Editing a minibinder against an actinomycete response regulator

The surface covered by this 91-residue minibinder combined a largely hydrophobic stretch of helix with neighbouring loops bearing acidic and polar side chains. It belonged to a response regulator transcription factor from Actinomycetes, possibly a single domain of that protein. All structures and effects here were predicted, and none rests on a binding measurement.

Target sequence: MPTIALVDDHLLLVETLQAVLRVRGVQTVCFGPELGAELLPSLIAAYPDLVLLDLDLCGFGDSTVLIRPLTAAGIRVLVVTGLSDRLRIALALEQGAIGYQSKAAGFDALLMATERALAHDEPMDRQDRQSMFQELERKRADKAKTLLPFESLTDREQATLLAVCDGLTVSQIAGAWMVSPATVRSHVQRVLGKLGVGSQVQAVSMAMRSGWLALLTAQPSR

Starting binder: MNPEFRRLLRELNRRFARAERDGTASPDLYADAIRALSREARRQLRRAGGDEEASIEIKKDAFNAVMRVKDAADRVFGPDKFRRYRRRRRR

Computed backbone of the complex, before any changes:
Amino acid sequence: MPTIALVDDHLLLVETLQAVLRVRGVQTVCFGPELGAELLPSLIAAYPDLVLLDLDLCGFGDSTVLIRPLTAAGIRVLVVTGLSDRLRIALALEQGAIGYQSKAAGFDALLMATERALAHDEPMDRQDRQSMFQELERKRADKAKTLLPFESLTDREQATLLAVCDGLTVSQIAGAWMVSPATVRSHVQRVLGKLGVGSQVQAVSMAMRSGWLALLTAQPSR
Amino acid sequence: MNPEFRRLLRELNRRFARAERDGTASPDLYADAIRALSREARRQLRRAGGDEEASIEIKKDAFNAVMRVKDAADRVFGPDKFRRYRRRRRR
């Protein structure tokens, strides 16, 4: 008798799924975001045949972090969510989710995807799966392309750009590094040239839009 | 979807369209709509008594209706803003 773990805080959906699935000989167990750090161990201990995982799990944070460890434990994950963020869904599929089903498509579509997943049939539209991966790869390629000019910066040039992004003036940078303002201006000019921009404002904007600044200032605070 | 939910959704959608055109649409408009759908679901469940089959169908209709309102809100505010607003209003 197959067992499905329902990981969703949408009580109406959970109750309805439980009622319908029990009539069809499928056991269900429910897990909510209140379990916090115990959610993953509880799911592994239950060892269901399938997890229906909501990406919009109130109070838990990013539930996609559950997908890879569940898959590594041999537990299949079907994403069921009301989110329309195609990049988040594509990331979940990349982490090993067997498919995705939109709550907006209605209850009968959700039930059909669930039953197909239990039967090891394709639970989502194949073309939609392909388009989501193509969109993710396009986004990654665009990000790599926007970060490429920053790879040509020397260590000193990177430090110069970071200081400018922190709002330091040429004089302040020169004072902090005990060099002349002319030396700092030379570094700034080289940075502008390598980034292909004409001003410090443009360089700061490019550093922020590309995500370069976030990569350098990222903290292990997650 | 049963006629009572369909009629209520049609009325709510007209209110959404008007507020969106007038620039007065707010997250409360859609949150209140979801509460109205929930009240209608509870009313129908009480009339169904203990009829399990009827209760399941009412719950399916209510779920579908709520998701349509959520979809409408997401089109106006983006998927994250309305979700975060609703979470502040729920337990």

At the start, the binder's third helix laid Ile56, Lys59, Phe63 and Met67 against the target, while its Lys60 touched target Phe107 and formed a salt bridge with Asp108. From the fourth helix, Arg83 and Arg87 paired with target Asp56. Each round edited the parent, the best design up to that point, and was compared with it.

Round 1 made K59R, and the modelled interaction stayed about the same. Arginine lay against target Leu12 and Thr16 just as lysine had, plausibly because both offer a long aliphatic stem with a positive tip. The parent kept lysine.

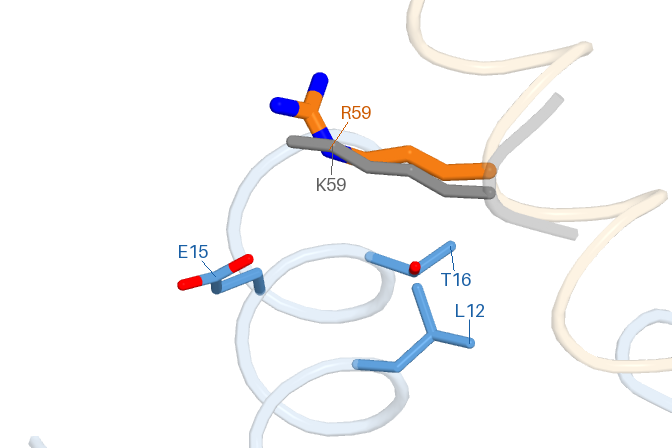
K59R beside target Leu12, Glu15 and Thr16, with the old side chain gray, the new one orange and target residues blue. Each close-up shows one of several predicted models, with close polar atoms joined by dashes; only those that persist from model to model count as bonds in the text.

In round 2, F63Q weakened the modelled interaction. The binder's Phe63 had nestled among target His10, Leu12, Leu13, Lys103 and Phe107, and the glutamine variant could not be placed reliably. A polar amide was probably a poor filling for this largely nonpolar hollow. The edit was dropped.

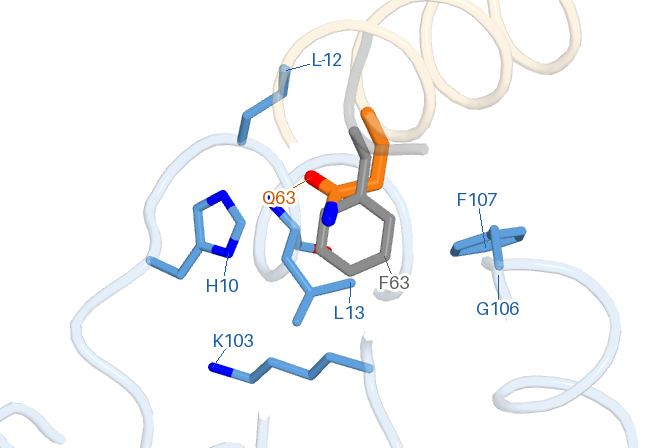
F63Q among target His10, Leu12, Leu13, Lys103, Gly106 and Phe107.

Round 3 tried N64E, which also gave a weaker modelled interaction. Asn64, on the third helix, had hydrogen-bonded to the backbone of target Phe107. Glutamate, longer and charged, may have been unable to keep that geometry, but the complex was too uncertain to tell. Asparagine stayed.

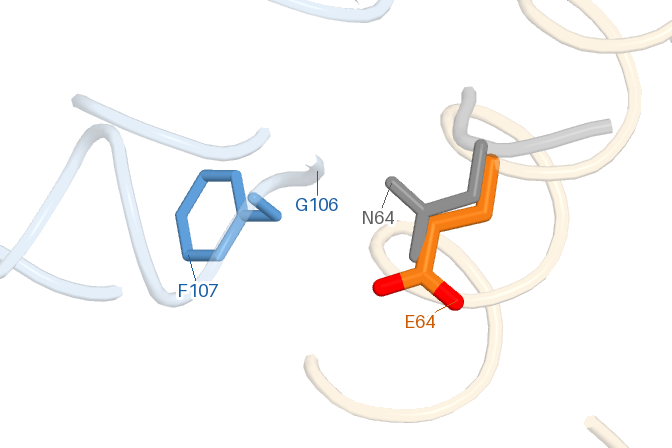
N64E near target Gly106 and Phe107.

With R86F in round 4, the modelled interaction got stronger. Neither side chain at this fourth-helix position made steady contact with the target. The only new feature was that binder Asp80 came close to target Asp85, a pairing of like charges, so the contacts did not explain the gain. This variant became the parent.

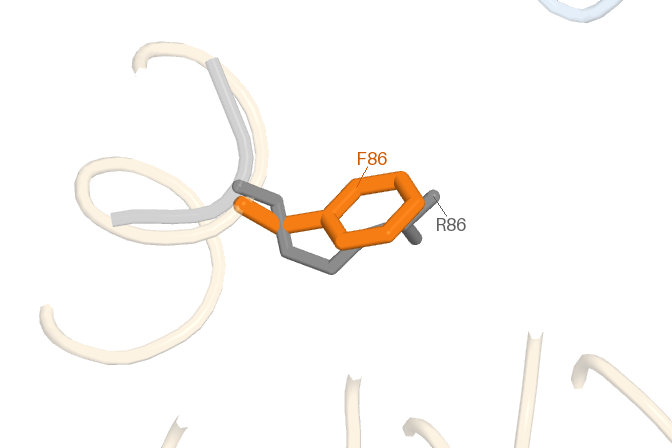
R86F, with no target residue near enough to be drawn.

Round 5 combined R15L+M67E and left the modelled interaction essentially unchanged. Position 15, on the first helix, had no steady target contact either way, and Glu67 rested against target Lys103 as methionine had. In a binder loop, Asp80 left target Asp85 and hydrogen-bonded to the side chain and backbone of Ser84, while binder Arg83 lost touch with target Leu83. These shifts may have offset each other. Neither edit was kept.

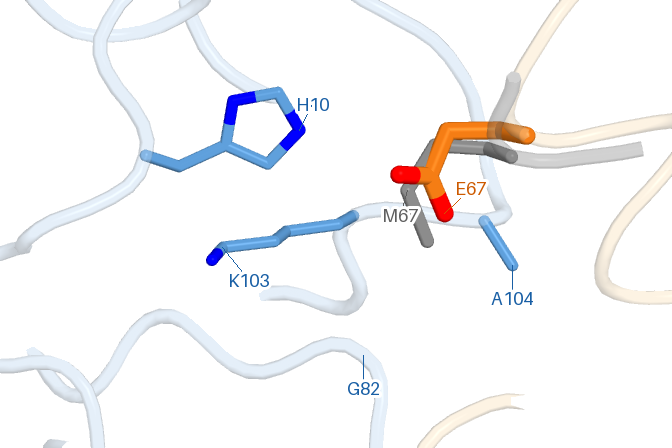
M67E with target His10, Gly82, Lys103 and Ala104.

For D32E+I56A in round 6, the modelled interaction was weaker, and no dependable binding arrangement emerged. Binder Asp32, on the second helix, had lacked steady target contacts, whereas Ile56 had leaned on target Ala19. Shortening that hydrophobic side chain was the likelier cause, though the edits were not separated. Both were discarded.

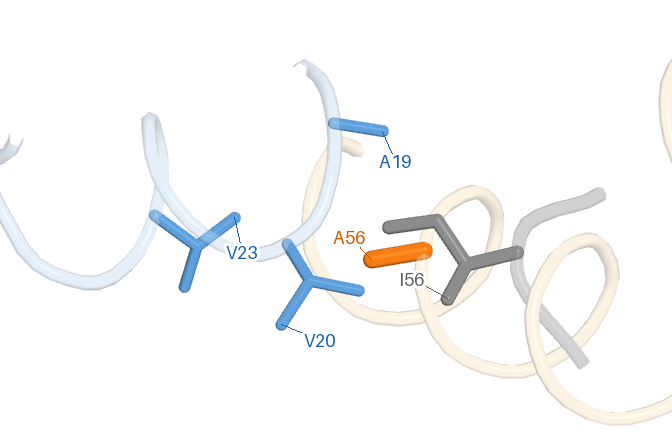
I56A facing target Ala19, Val20 and Val23.

Round 7 introduced I56V+R83M, and the modelled interaction weakened, with the binder's placement uncertain. Valine shortened the side chain facing target Ala19. Methionine removed the charge of Arg83, which had touched target Leu83 and formed a salt bridge with Asp56. Either loss could have mattered, and the parent stood.

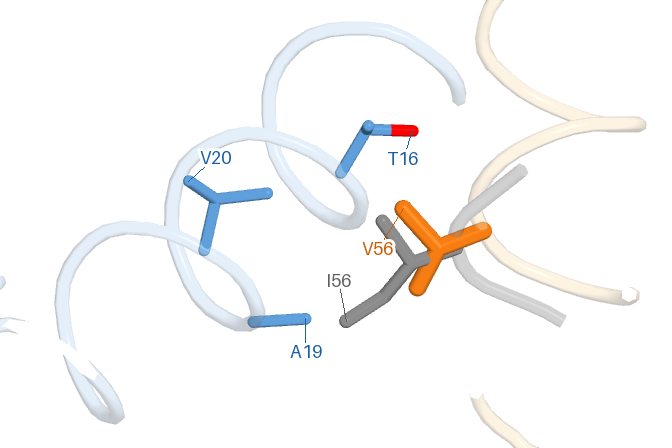
I56V near target Thr16, Ala19 and Val20.

K59R+N64K, in round 8, made the modelled interaction weaker and yielded no trustworthy complex. K59R alone had been tolerated in the starting design, so suspicion fell on Lys64, perhaps too long to reproduce asparagine's hydrogen bond to the target Phe107 backbone. The pair was set aside.

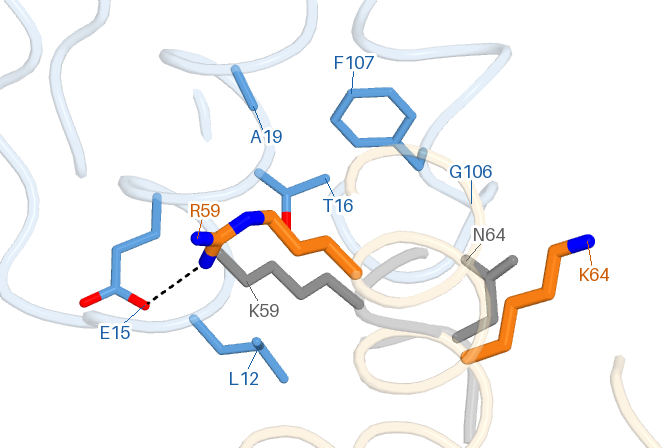
K59R+N64K with target Leu12, Glu15, Thr16, Ala19, Gly106 and Phe107.

Round 9 tested N64D, and the modelled interaction held level. Aspartate, nearly the same shape as asparagine, kept the hydrogen bond to the backbone of target Phe107, and binder Asp80 no longer sat close to target Asp85. Set beside the glutamate and lysine variants, this suggested that length mattered more than charge at position 64. The parent retained asparagine.

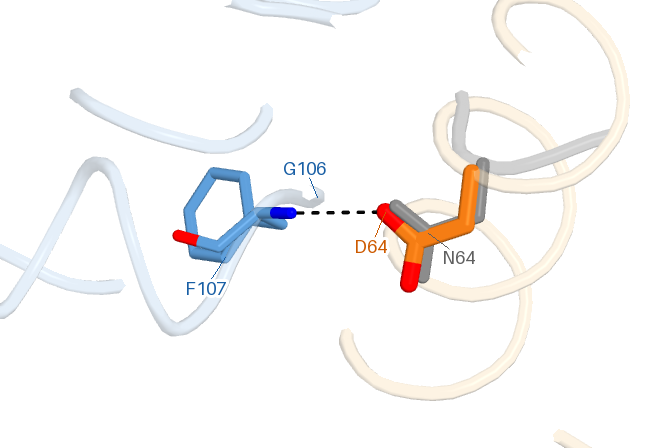
N64D next to target Gly106 and Phe107.

In round 10, I56Y+K59R left the modelled interaction much weaker. The variant had no reliable position on the target. Given the earlier tolerance of Arg59, the likelier problem was a bulky tyrosine where isoleucine had fitted against target Ala19. Neither edit went forward.

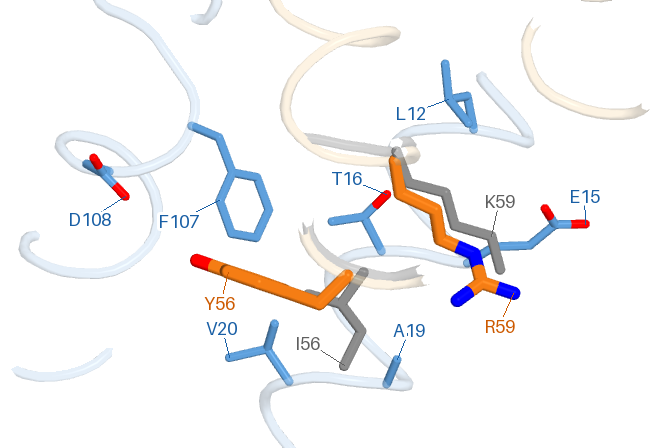
I56Y+K59R with target Leu12, Glu15, Thr16, Ala19, Val20, Phe107 and Asp108.

A17D, in round 11, made no appreciable difference to the modelled interaction. Neither alanine nor aspartate at this first-helix position engaged the target steadily, so the new charge had no evident partner there. It was not adopted.

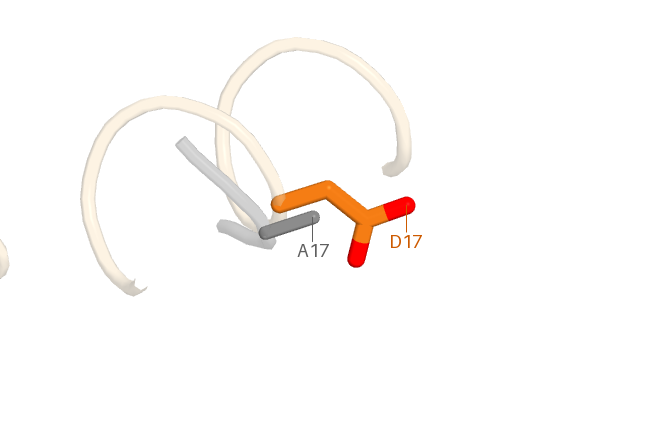
A17D, with no target residue within drawing range.

Round 12 paired S38A+M67E, and the modelled interaction strengthened. Position 38, on the second helix, made no steady target contact before or after, although alanine generally favors helix formation. Glu67 kept the contact with target Lys103, a chemically suitable neighbour for an acid, without forming a salt bridge. Binder Asp80 again moved from target Asp85 to hydrogen-bond with the side chain and backbone of Ser84, now also nestling against that residue. This shift accompanied both variants containing M67E, but only this one improved, so neither edit could take sole credit. Both entered the parent.

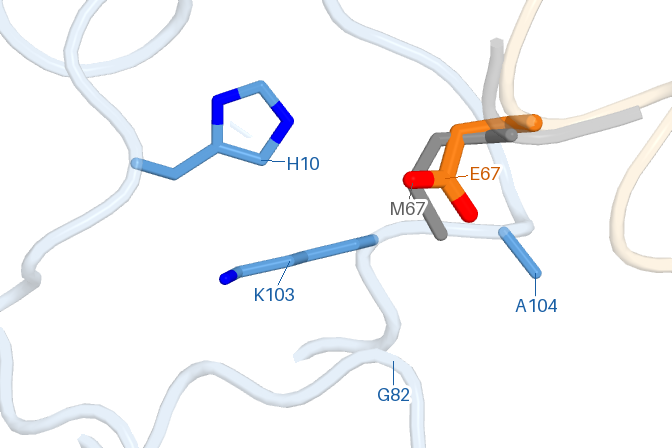
M67E amid target His10, Gly82, Lys103 and Ala104.

Round 13 brought K59V+D80S and a far weaker modelled interaction, with no credible docked arrangement. Binder Asp80 had been touching target Leu83 and hydrogen-bonding to Ser84, and serine offered less reach and no carboxylate. Valine also removed the long stem that Lys59 had laid across target Leu12 and Thr16. The blame could not be divided, and both were rejected.

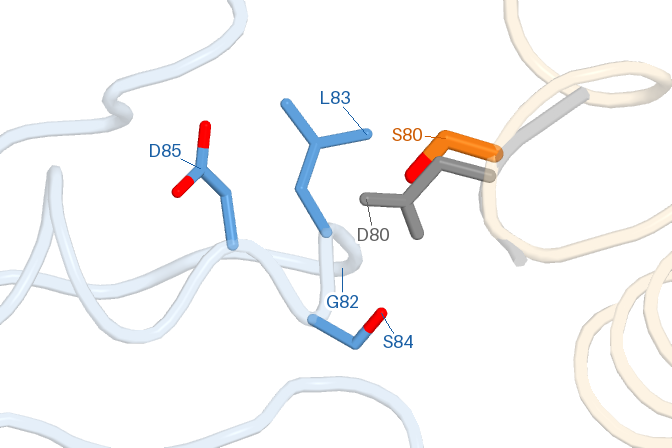
D80S, laid onto the parent's pose, near target Gly82, Leu83, Ser84 and Asp85.

After N64L+D80T in round 14, the modelled interaction was much weaker and the binder's position unresolved. Leucine's side chain could not hydrogen-bond to the target Phe107 backbone, and threonine was probably a poor substitute for the carboxylate that held target Ser84. With polar contacts at risk in separate places, the cause remained shared or unknown. The parent was unchanged.

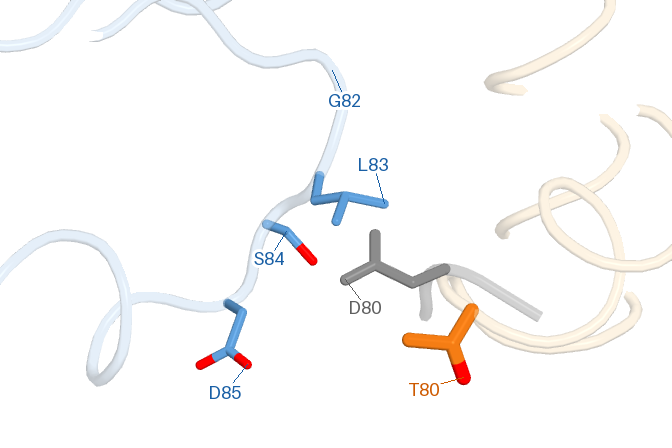
D80T, superimposed on the parent's pose, near target Gly82, Leu83, Ser84 and Asp85.

Round 15 made R87H+R90F on the fourth helix, and the modelled interaction became much stronger. Arg87 had touched target Cys58 and formed a salt bridge with Asp56. His87 instead settled among target Asp9, His10, Asp56 and Cys58, hydrogen-bonding to both aspartates and to the Asp56 backbone. Phe90 gave up arginine's salt bridge to target Asp9 and found no steady contact.

Elsewhere, binder Ile56 reached target Val20, Arg84 reached Leu83 and Arg88 reached Cys58, while Lys59 lost target Leu12 and Phe63 lost His10. A compact ring able to donate and accept hydrogen bonds plausibly suited these acidic loops, although the histidine was never tested alone. Both edits were carried forward.

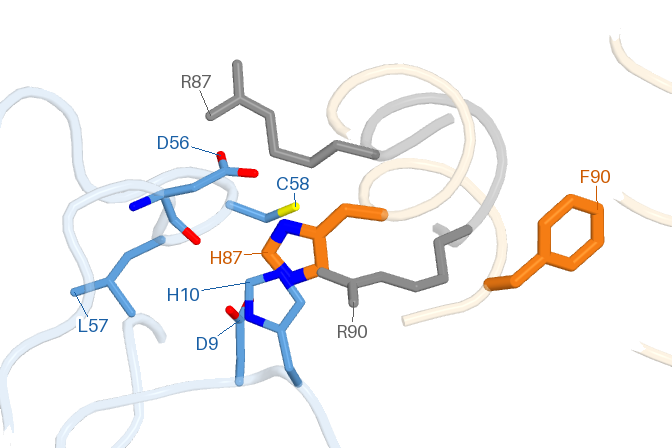
R87H+R90F with target Asp9, His10, Asp56, Leu57 and Cys58.

With E52F+E67H in round 16, the modelled interaction weakened sharply. On the third helix, Phe52 traded glutamate's salt bridge to target Arg22 for contact with Ala19 and Val23. His67 kept target Lys103 and added Ala104. Binder Lys59 regained target Leu12, but Ile56 lost Ala19, Arg84 lost Leu83 and Arg88 lost Cys58. The new contacts apparently did not repay these losses and the removal of acids beside basic target residues. The pair was dropped.

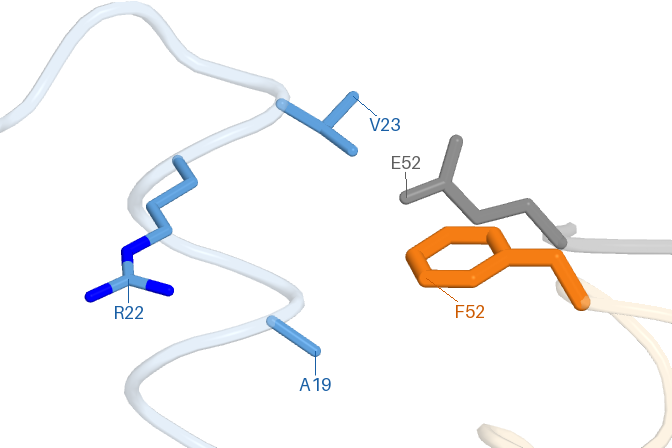
E52F near target Ala19, Arg22 and Val23.

Round 17 tried K59L+N64D, for which the modelled interaction was far weaker. Leu59 still touched target Thr16 and Asp64 still hydrogen-bonded to the Phe107 backbone, so the contacts offered no explanation. N64D had been neutral in an earlier parent, pointing tentatively to the loss of lysine's length or charge. Neither edit was retained.

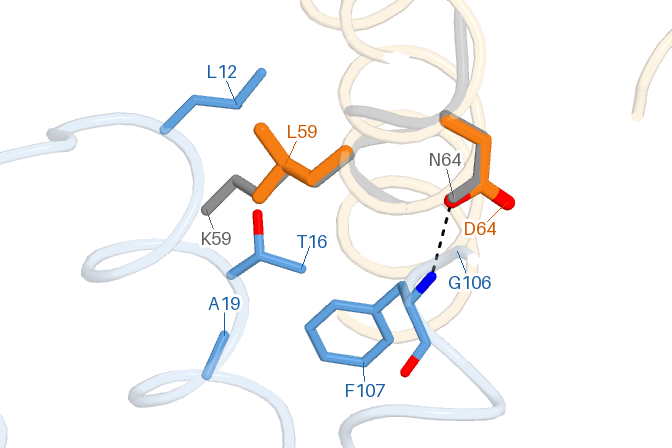
K59L+N64D with target Leu12, Thr16, Ala19, Gly106 and Phe107.

The best design overall came from round 15 and carried S38A+M67E+R86F+R87H+R90F. Its modelled interaction was far stronger than that of the starting binder, and its interface was predicted with confidence.

Final binder: MNPEFRRLLRELNRRFARAERDGTASPDLYADAIRALAREARRQLRRAGGDEEASIEIKKDAFNAVERVKDAADRVFGPDKFRRYFHRRFR

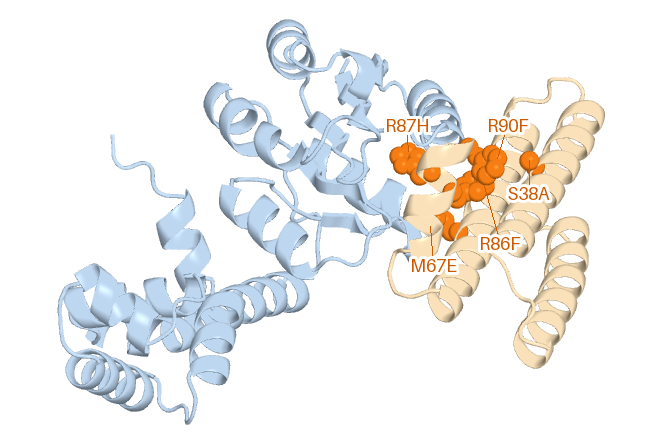
The whole final complex, with the target pale blue, the binder pale orange and side chains differing from the start as orange spheres.

Along the binder's third helix, the predictions favored an aromatic Phe63 among target Leu12, Leu13, Lys103 and Phe107, a medium-sized hydrophobic Ile56 against Ala19 and Val20, and a long basic residue at 59 over Thr16. Position 64 suited a short polar side chain that could bond to the target Phe107 backbone. Complementary charges surrounded this core, with binder Glu52 at target Arg22, Lys60 at Asp108 and Glu67 beside Lys103.

At the target's loops, the favored design offered Asp80 to Ser84 and His87 to Asp9 and Asp56, supported by binder Arg83 at target Gly82 and Arg88 at Asp56. The predictions argued against glutamine at binder position 63 and glutamate at 64. More tentatively, since the evidence came from paired edits, they disfavored resizing Ile56, putting branched hydrophobic residues at 59, placing lysine or leucine at 64, and giving up Glu52, Glu67, Asp80 or Arg83.